# Designing a nanobody against an AsnC/Lrp ligand-binding domain

This site asks a binder to handle opposite charges at close quarters. A helix presents glutamates and an arginine among small nonpolar side chains, while a neighbouring strand offers backbone groups, polar side chains and a tryptophan. The target is a transcription regulator AsnC/Lrp ligand binding domain-containing protein from Legionellaceae, and the binder is a 120-residue nanobody.

Target sequence: MADWNSVVFLKTKGSWTDTDKVSKWPGVKQIWSTSGDWDWCIKLDKEHSTPEKTEEFVAKLRQADWVSNTESNWWREVYSK

Starting nanobody: QVQLQESGGGSVQAGGSLRLSCVASGSISSVFIMDWYRQAPGKQRELVAGILSNGRTYYGDFVKGRFTISRDNAKNTVYLQMDSLKPEDTAVYYCAADLYLPSGRRRQYWGHGTQVTVSS

Folding the sequences together gives this model.
């Protein structure tokens, strides 16, 4: 998993977003808005992509009253321009 | 293939206690996170409690020390001790687990829920 980043998908409760505050949380590298079953996709930096750091990040999200659910995965870049 | 089964729900008078259990079964490599959520009629689902792989716990704000989550790693089981119950705690309580599968993938599973009813 050394080359992998944790990616956390989340679903919000309604249309409210708090991107400015979440972008300042330790370990957040990128945030995308999505149009599928999830509302946000958050990519963590390498240091925070360990299982231990990822589960702490997820716990913080799940405690936020505007978050209804999360699911996390690992992503590895295979190609980019 | 993977199933979560809640138990321990029921009816109790305000001020009473209940203990919920949730067992994860099937082809599981290990447990990542286990949580309890609840949903009352007409309301959105909300976090009750969660427990991390290292045993650290977290709670929804409304819990205020009244509930305690714990787990038995050997049995892939999570418990929710609910004390000082209030009518506002009436809801269906769902177990959720983020699990590692033998494939190495992380997957989230949900139980079917167990009803908790607190009478005033």
């Amino acid at each position: 998993m050394a080359d992998w980043n944790s990616v956390v998908f989340l679903k919000t409760k309604g249309s409210w977003t708090d991107t400015d505050k979440v972008s300042k949380w330790p370990g957040v590298k990128q945030i995308w808005s999505t149009s599928g079953d999830w509302d946000w996709c958050i990519k963590l930096d390498k240091e925070h992509s360990t299982p231990e750091k990822t589960e702490e990040f997820v716990a913080k999200l799940r405690q936020a009253d505007w978050v209804s659910n999360t699911e996390s995965n690992w992503w590895r870049e295979v190609y980019s321009k | 293939q993977v199933q979560l089964q809640e138990s321990g729900g029921g009816s109790v008078q305000a001020g009473g206690s209940l203990r919920l259990s949730c067992v994860a079964s099937g082809s599981i490599s290990s447990v990542f996170i286990m949580d309890w959520y609840r949903q009352a009629p007409g309301k959105q689902r909300e976090l009750v409690a969660g427990i991390l792989s290292n045993g650290r716990t977290y709670y929804g704000d409304f819990v205020k020390g009244r509930f305690t989550i714990s787990r038995d790693n050997a049995k892939n089981t999570v418990y929710l001790q609910m004390d000082s119950l209030k009518p506002e705690d009436t809801a269906v309580y769902y177990c959720a687990a983020d699990l590692y599968l033998p494939s190495g993938r992380r997957r989230q599973y949900w139980g079917h829920g167990t009803q908790v009813t607190v009478s005033s």

Every structure and binding outcome here comes from computation, with no experimental measurement behind it. Numbering runs sequentially along each chain and follows no antibody scheme.

In the starting model, the binder's CDR1 and CDR2 loops cover the helix around target Glu55, and binder Asp35 and Asp98 pair with target Arg62. CDR3 reaches along the target strand from Asn69 to Trp74.

## Round 1: N54H

The N54H variant is compared with the starting design, and its binding is predicted to be better. In CDR2, Asn54 only grazes target Glu55 and Glu56, whereas histidine hydrogen-bonds to both and rests against Glu55. An imidazole can donate hydrogen bonds to carboxylates, though these bonds need not be the cause of the gain. His54 is carried forward.

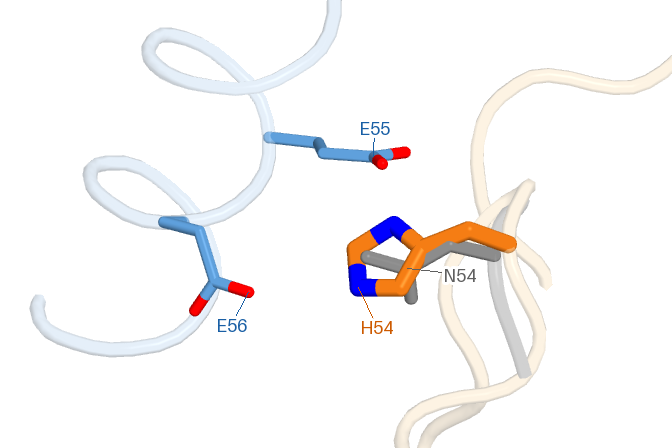
N54H beside target Glu55 and Glu56, with the old side chain in gray, the new one in orange and target residues in blue. These views use one predicted model apiece and draw its polar contacts as dashes; the description keeps to bonds found in a majority of the models.

## Round 2: D35N

D35N leaves the binder's predicted hold far looser than that of the best design so far. Asp35 in CDR1 forms a salt bridge with target Arg62, and the variant cannot be placed reliably on the target. Asparagine is similar in size but neutral, which suggests that the charge matters here. Asp35 stays.

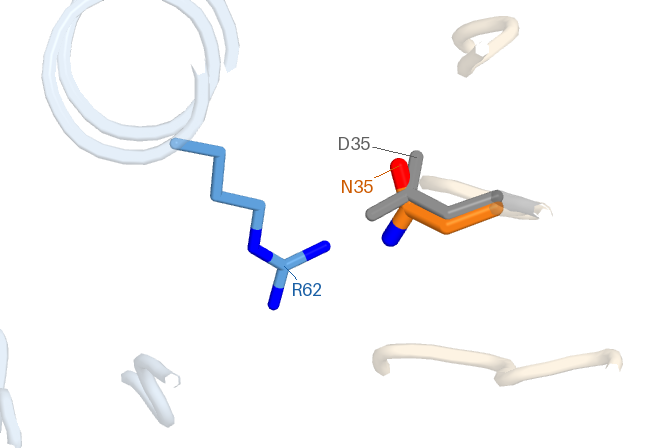
D35N near target Arg62, with the variant laid onto the earlier design's pose.

## Round 3: I33S and Y100F

With I33S and Y100F, predicted binding weakens sharply. Ile33 in CDR1 lies against target Glu55 and Val58, and Tyr100 in CDR3 against target Trp74. The variant has no dependable bound structure. Losing nonpolar bulk beside Val58 is a plausible cause, but its effect cannot be separated from that of losing the tyrosine hydroxyl. Neither replacement is kept.

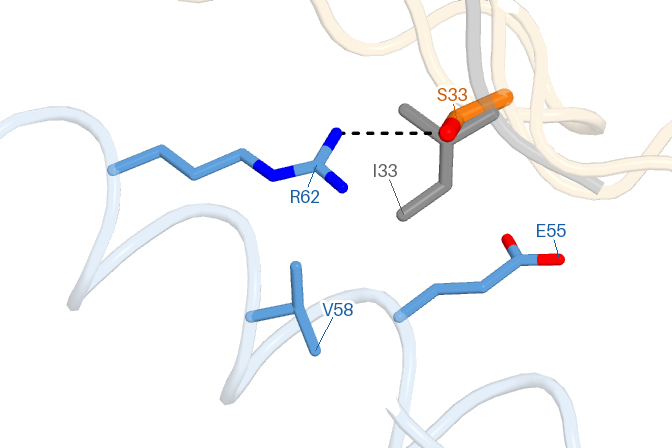
I33S with target Glu55, Val58 and Arg62.

## Round 4: H54T

The computed binding call for H54T is essentially no change. Threonine gives up histidine's hydrogen bonds to target Glu55 and Glu56 and only brushes Glu55. Those bonds therefore seem dispensable, and the contacts do not explain why asparagine fares worse than histidine. His54 remains in the best design so far.

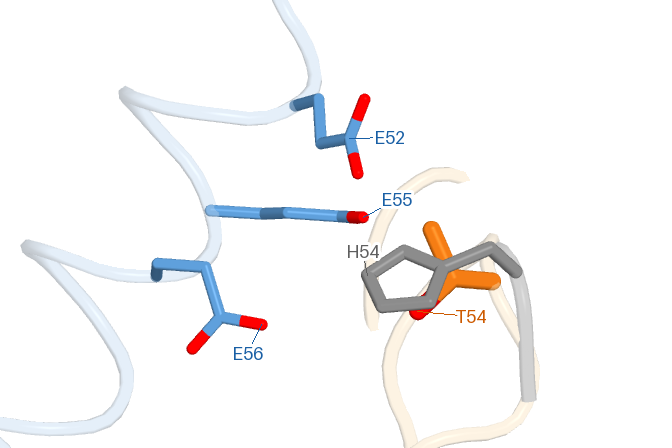
H54T with target Glu52, Glu55 and Glu56.

## Round 5: L52F

Set against the best design so far, the L52F variant is predicted to bind far worse. Leu52 in CDR2 nestles against target Glu55, Glu56 and Ala59, but with phenylalanine no convincing complex emerges. Both side chains are nonpolar, so the larger, rigid ring probably fits poorly against the helix. Leu52 stays.

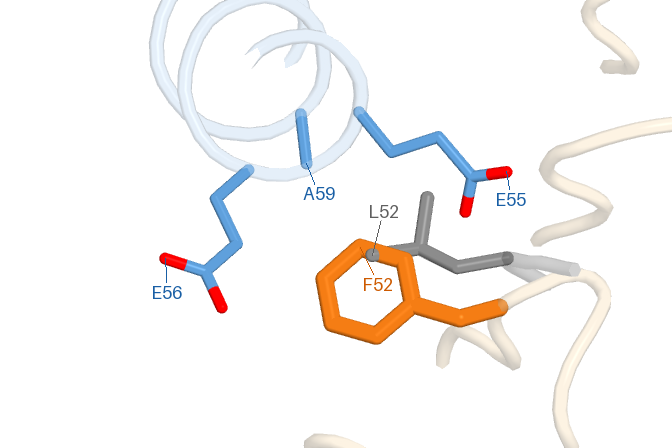
L52F with target Glu55, Glu56 and Ala59.

## Round 6: Y58K

Y58K leaves the modelled grip on the target much looser. The ring of Tyr58 in CDR2 covers target Ala59 and Gln63, while the lysine variant's placement is uncertain. Lysine lacks that broad face and brings a positive charge near target Arg62, and either change could hurt. Tyr58 is retained.

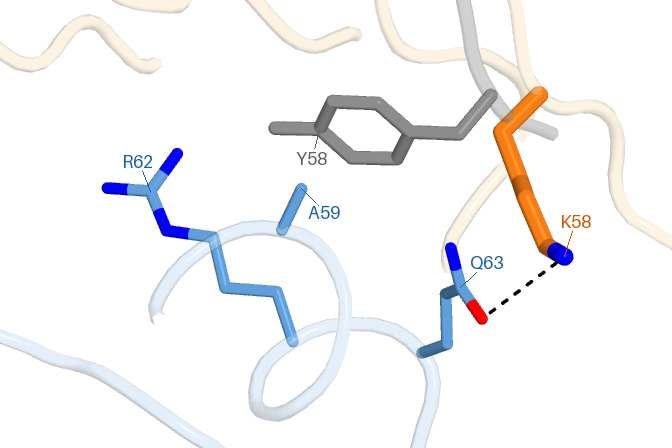
Y58K with target Ala59, Arg62 and Gln63.

## Round 7: Q108H

With Q108H, predicted binding holds about steady. Gln108 in CDR3 hydrogen-bonds to target Asn69 and the backbone of Thr70, and also meets Glu71. Histidine keeps the Thr70 bond and still leans on Glu71, but bonds to target Arg62 in place of Asn69. A backbone hydrogen bond to Glu71 disappears, as does some packing by binder Phe32 and Arg56. One polar side chain apparently substitutes for another without benefit, and Gln108 stays.

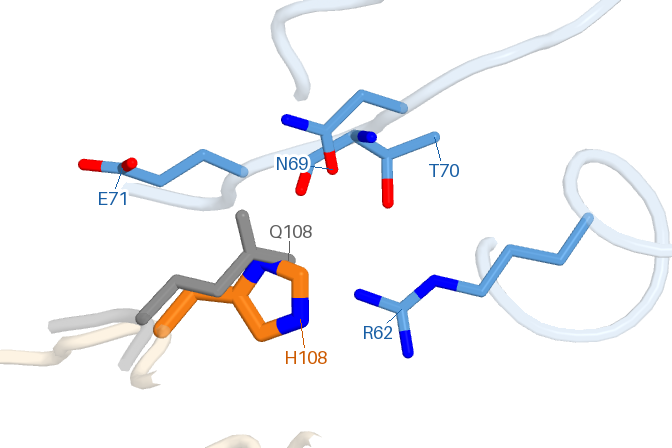
Q108H with target Arg62, Asn69, Thr70 and Glu71.

## Round 8: L52H

The predicted result for L52H is a large loss of binding. Leucine's fit against target Glu55, Glu56 and Ala59 gives way to a complex that cannot be modelled with confidence. Histidine might seem suited to the glutamates, yet it fares as poorly as phenylalanine. The position appears to prefer an aliphatic shape to a ring, and Leu52 is kept.

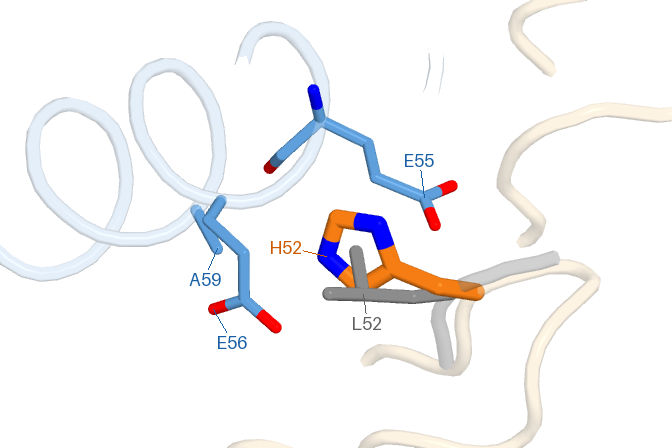
L52H laid onto the earlier design's pose, with target Glu55, Glu56 and Ala59.

## Round 9: R106K

The R106K variant is weighed against the best design so far, and its computed binding is better. Arg106 in CDR3 stretches along target Ser72, Asn73 and Trp74. Lysine keeps the hydrogen bonds to the side chain and backbone of Ser72 and the contact with Trp74, but releases Asn73. Elsewhere, binder Phe32 leaves target Pro51, and binder Gln108 stops leaning on target Glu71.

These reduced contacts do not explain the gain, although a slimmer cation may sit more easily against the strand. Lys106 is carried forward.

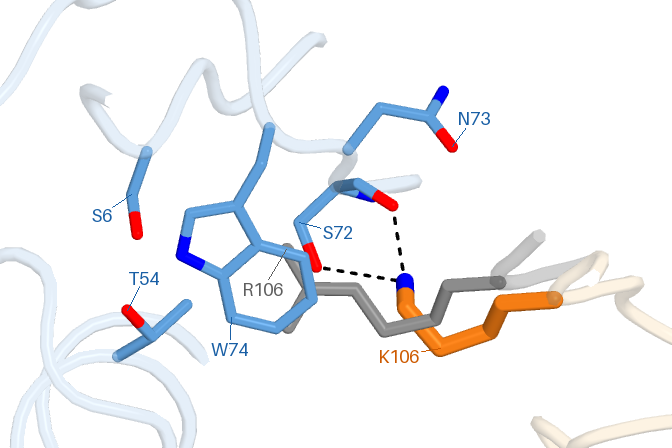
R106K with target Ser72, Asn73 and Trp74, along with Ser6 and Thr54.

## Round 10: R56L

R56L loosens the predicted hold relative to the best design so far. Arg56 in CDR2 lies against target Glu56 and forms a salt bridge with it, whereas leucine finds no lasting partner. Hydrogen bonds from binder Tyr59 to target Gln63 and from binder Gln108 to target Thr70 also go. A long, positive side chain probably suits this acidic spot, and Arg56 stays.

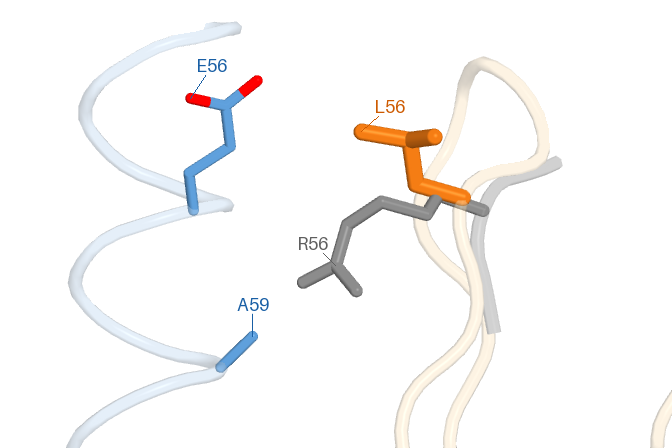
R56L with target Glu56 and Ala59.

## Round 11: L52F

With L52F, now in the design carrying Lys106, predicted binding weakens greatly. Leucine's contacts with target Glu55, Glu56 and Ala59 again give way to an unreliable model. The repeat supports the inference that the ring is a local misfit, which the change in CDR3 does not relieve. Leu52 remains.

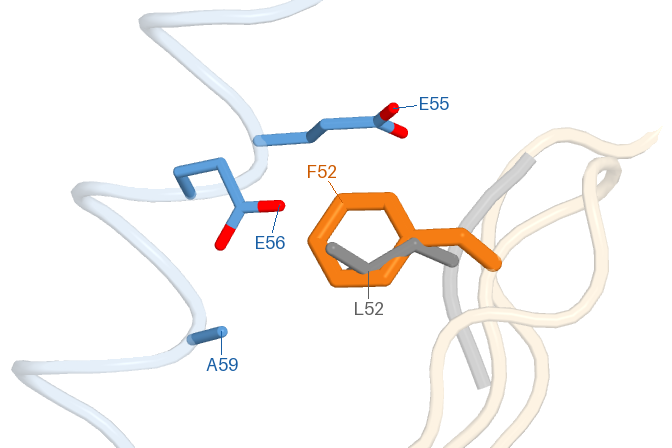
L52F superimposed on the earlier design's pose, with target Glu55, Glu56 and Ala59.

## Round 12: R56Y and Y100L

The computed binding call for R56Y with Y100L is a heavy loss. Tyr56 has no stable contact to replace the salt bridge with target Glu56, while binder position 100 only skims target Trp74 before and after. Binder Arg107 gains a salt bridge with target Glu71, but Leu52 parts from target Ala59 and His54 loses its bond to target Glu55.

The result fits a need for charge at position 56, though Y100L may contribute. Both replacements are dropped.

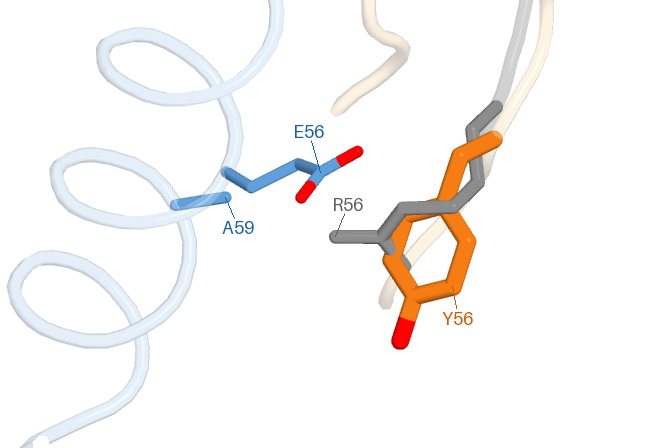
R56Y with target Glu56 and Ala59.

## Round 13: Y58F

Compared with the best design so far, the Y58F variant is predicted to bind worse. Phenylalanine covers target Ala59 and Gln63 as tyrosine does, so the local contacts offer no explanation. The binder gains contacts with target Pro51, Glu52 and Glu55, while its framework residues Gln44 and Arg45 lose hydrogen bonds to target Lys13. Removing the hydroxyl may shift how the whole nanobody sits. Tyr58 stays.

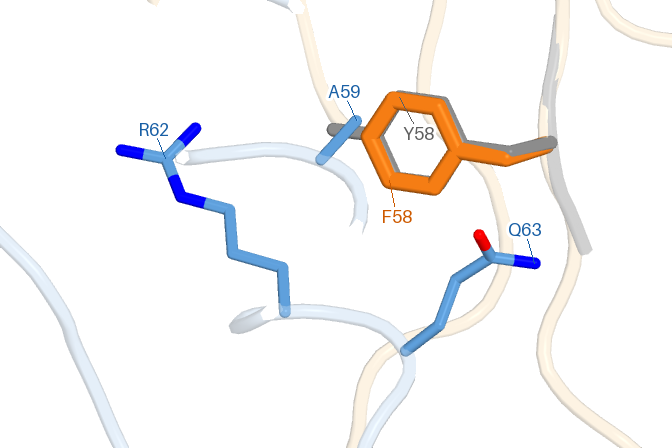
Y58F with target Ala59, Arg62 and Gln63.

## Round 14: I33F

I33F leaves the expected hold on the target far looser. Phenylalanine keeps isoleucine's contacts with target Glu55 and Val58 and extends to Ala59 and Arg62, while binder Leu52 loses touch with target Glu56. Although the ring reaches more of the helix, it may crowd its neighbours in doing so. Ile33 is retained.

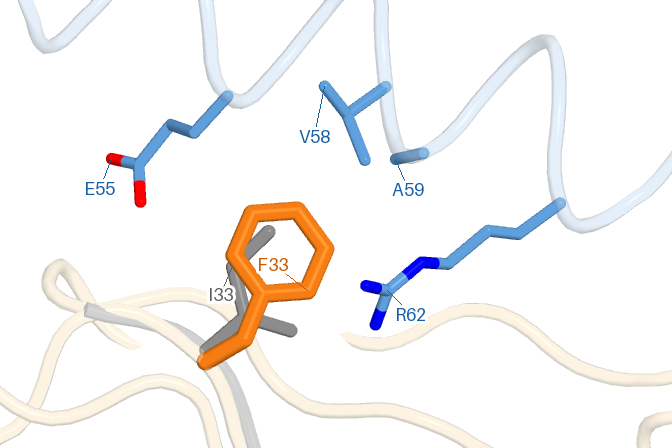
I33F with target Glu55, Val58, Ala59 and Arg62.

## Round 15: S53R

With S53R, modelled binding falls steeply. Ser53 in CDR2 hydrogen-bonds to target Glu55 through both its backbone and its hydroxyl, and the arginine variant finds no trustworthy bound position. Arginine complements the nearby glutamates in charge but is probably too long to reproduce this close geometry. Ser53 stays.

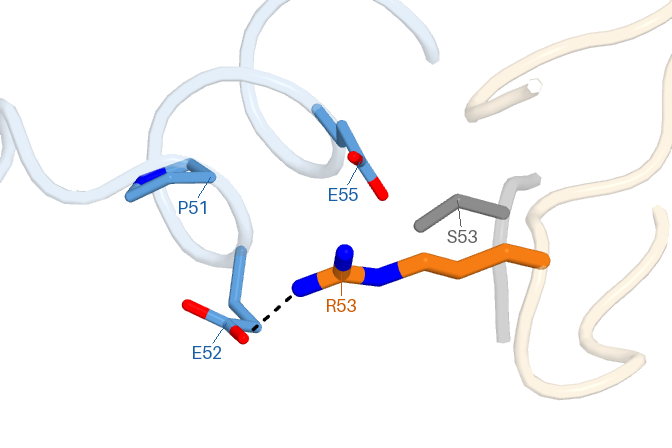
S53R with target Pro51, Glu52 and Glu55.

## Round 16: Q108G

The binding prediction for Q108G is a large loss. Glycine gives up the hydrogen bonds to target Asn69 and the Thr70 backbone and makes no persistent contact. Binder His54 and Tyr59 also lose bonds to the helix, although Phe32 and Lys106 gain some packing. Since histidine is tolerated here, a side chain that reaches the Thr70 backbone seems important, and glycine may also make the loop too flexible. Gln108 is kept.

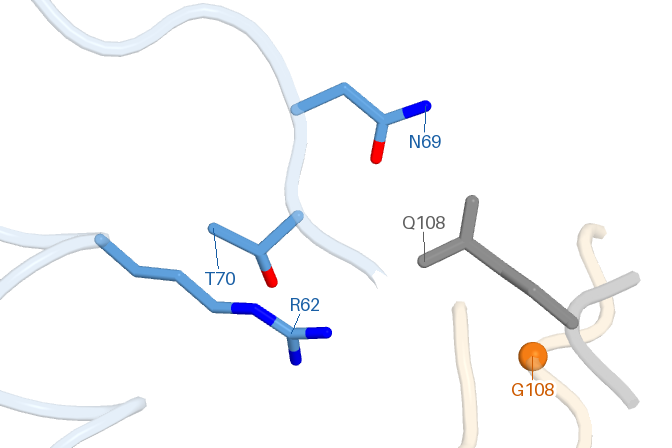
Q108G with target Arg62, Asn69 and Thr70.

## Round 17: F32Y and I33M

The variant with F32Y and I33M is assessed against the best design so far, and its predicted binding is better. These CDR1 positions keep their partners: Tyr32 meets target Glu55, and Met33 meets target Glu55 and Val58. Binder Lys106 settles against target Ser72, while Leu52 loses target Ala59 and His54 loses target Glu55.

The contacts give no clear reason for the gain. Flexible methionine may adapt to the helix better than isoleucine or phenylalanine, but neither replacement is tested alone. Both are carried forward.

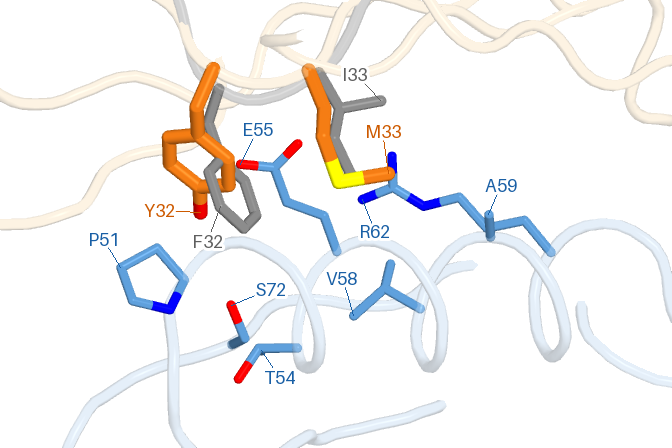
F32Y and I33M with target residues including Pro51, Thr54, Glu55 and Val58.

## Round 18: D98I and Y100F

D98I and Y100F together leave the computed hold looser. In CDR3, Ile98 still touches target Arg62 but cannot form aspartate's salt bridge. Phe100 keeps the contact with target Trp74 and adds Pro51, Thr54, Glu55, Val58 and Ser72. Binder Val31 meets the helix as Tyr32 leaves target Glu55, suggesting a rearranged interface. The new packing may only partly offset the lost charge pair, though the two effects are not isolated. Neither replacement is kept.

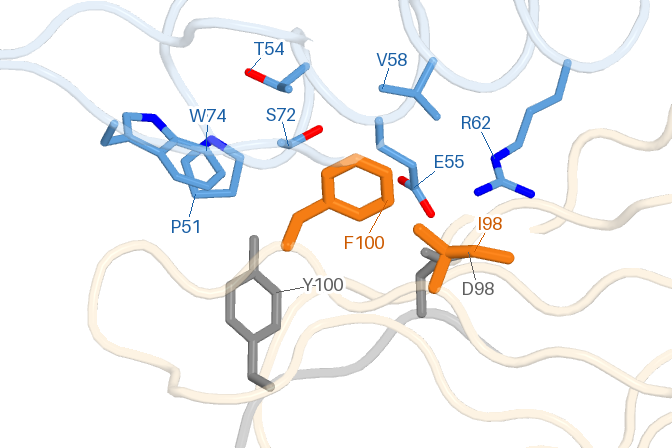
D98I and Y100F with target residues including Val58, Arg62 and Trp74, the old binder being laid onto the new pose.

## Round 19: D98N

With D98N, predicted binding weakens severely. Asp98 pairs with target Arg62, and its neutral counterpart yields no credible bound arrangement. As at binder position 35, similar shape seems unable to stand in for negative charge. Asp98 stays.

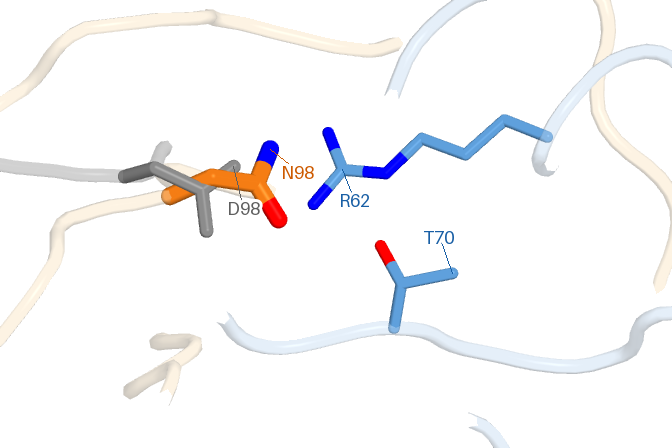
D98N laid onto the earlier design's pose, with target Arg62 and Thr70.

## The design with F32Y, I33M, N54H and R106K

The best design overall comes from round 17. It is predicted to bind far better than the starting nanobody, and its interface is modelled with confidence.

Final sequence: QVQLQESGGGSVQAGGSLRLSCVASGSISSVYMMDWYRQAPGKQRELVAGILSHGRTYYGDFVKGRFTISRDNAKNTVYLQMDSLKPEDTAVYYCAADLYLPSGRKRQYWGHGTQVTVSS

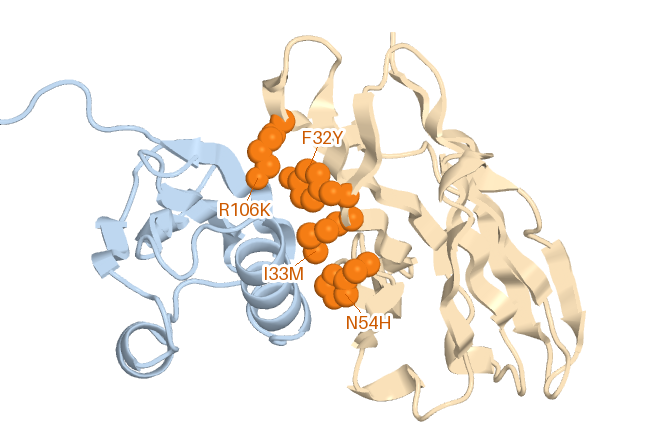
The final complex, with the target in pale blue, the binder in pale orange and side chains that differ from the start as orange spheres.

## What this target wants from a binder

The predictions favor matched charges along the helix: binder Asp35 and Asp98 for target Arg62, and binder Arg56 for target Glu56. Around target Glu55 and Val58, they favor a small hydrogen-bonding Ser53, an aliphatic Leu52, and Met33 together with Tyr32. Binder Tyr58 is preferred with its hydroxyl intact, while position 54 accepts histidine or threonine.

Along the target strand, the predictions favor lysine over arginine at binder position 106, beside target Ser72 and Trp74. Position 108 does best with glutamine or histidine, either of which bonds to the backbone of target Thr70.

The replacements they advise against are neutral residues at binder positions 35, 56 and 98, rings at 33 and 52, arginine at 53, lysine at 58 and glycine at 108. Added contacts alone are a poor guide to predicted binding at this site, where charge and side-chain shape appear to matter more.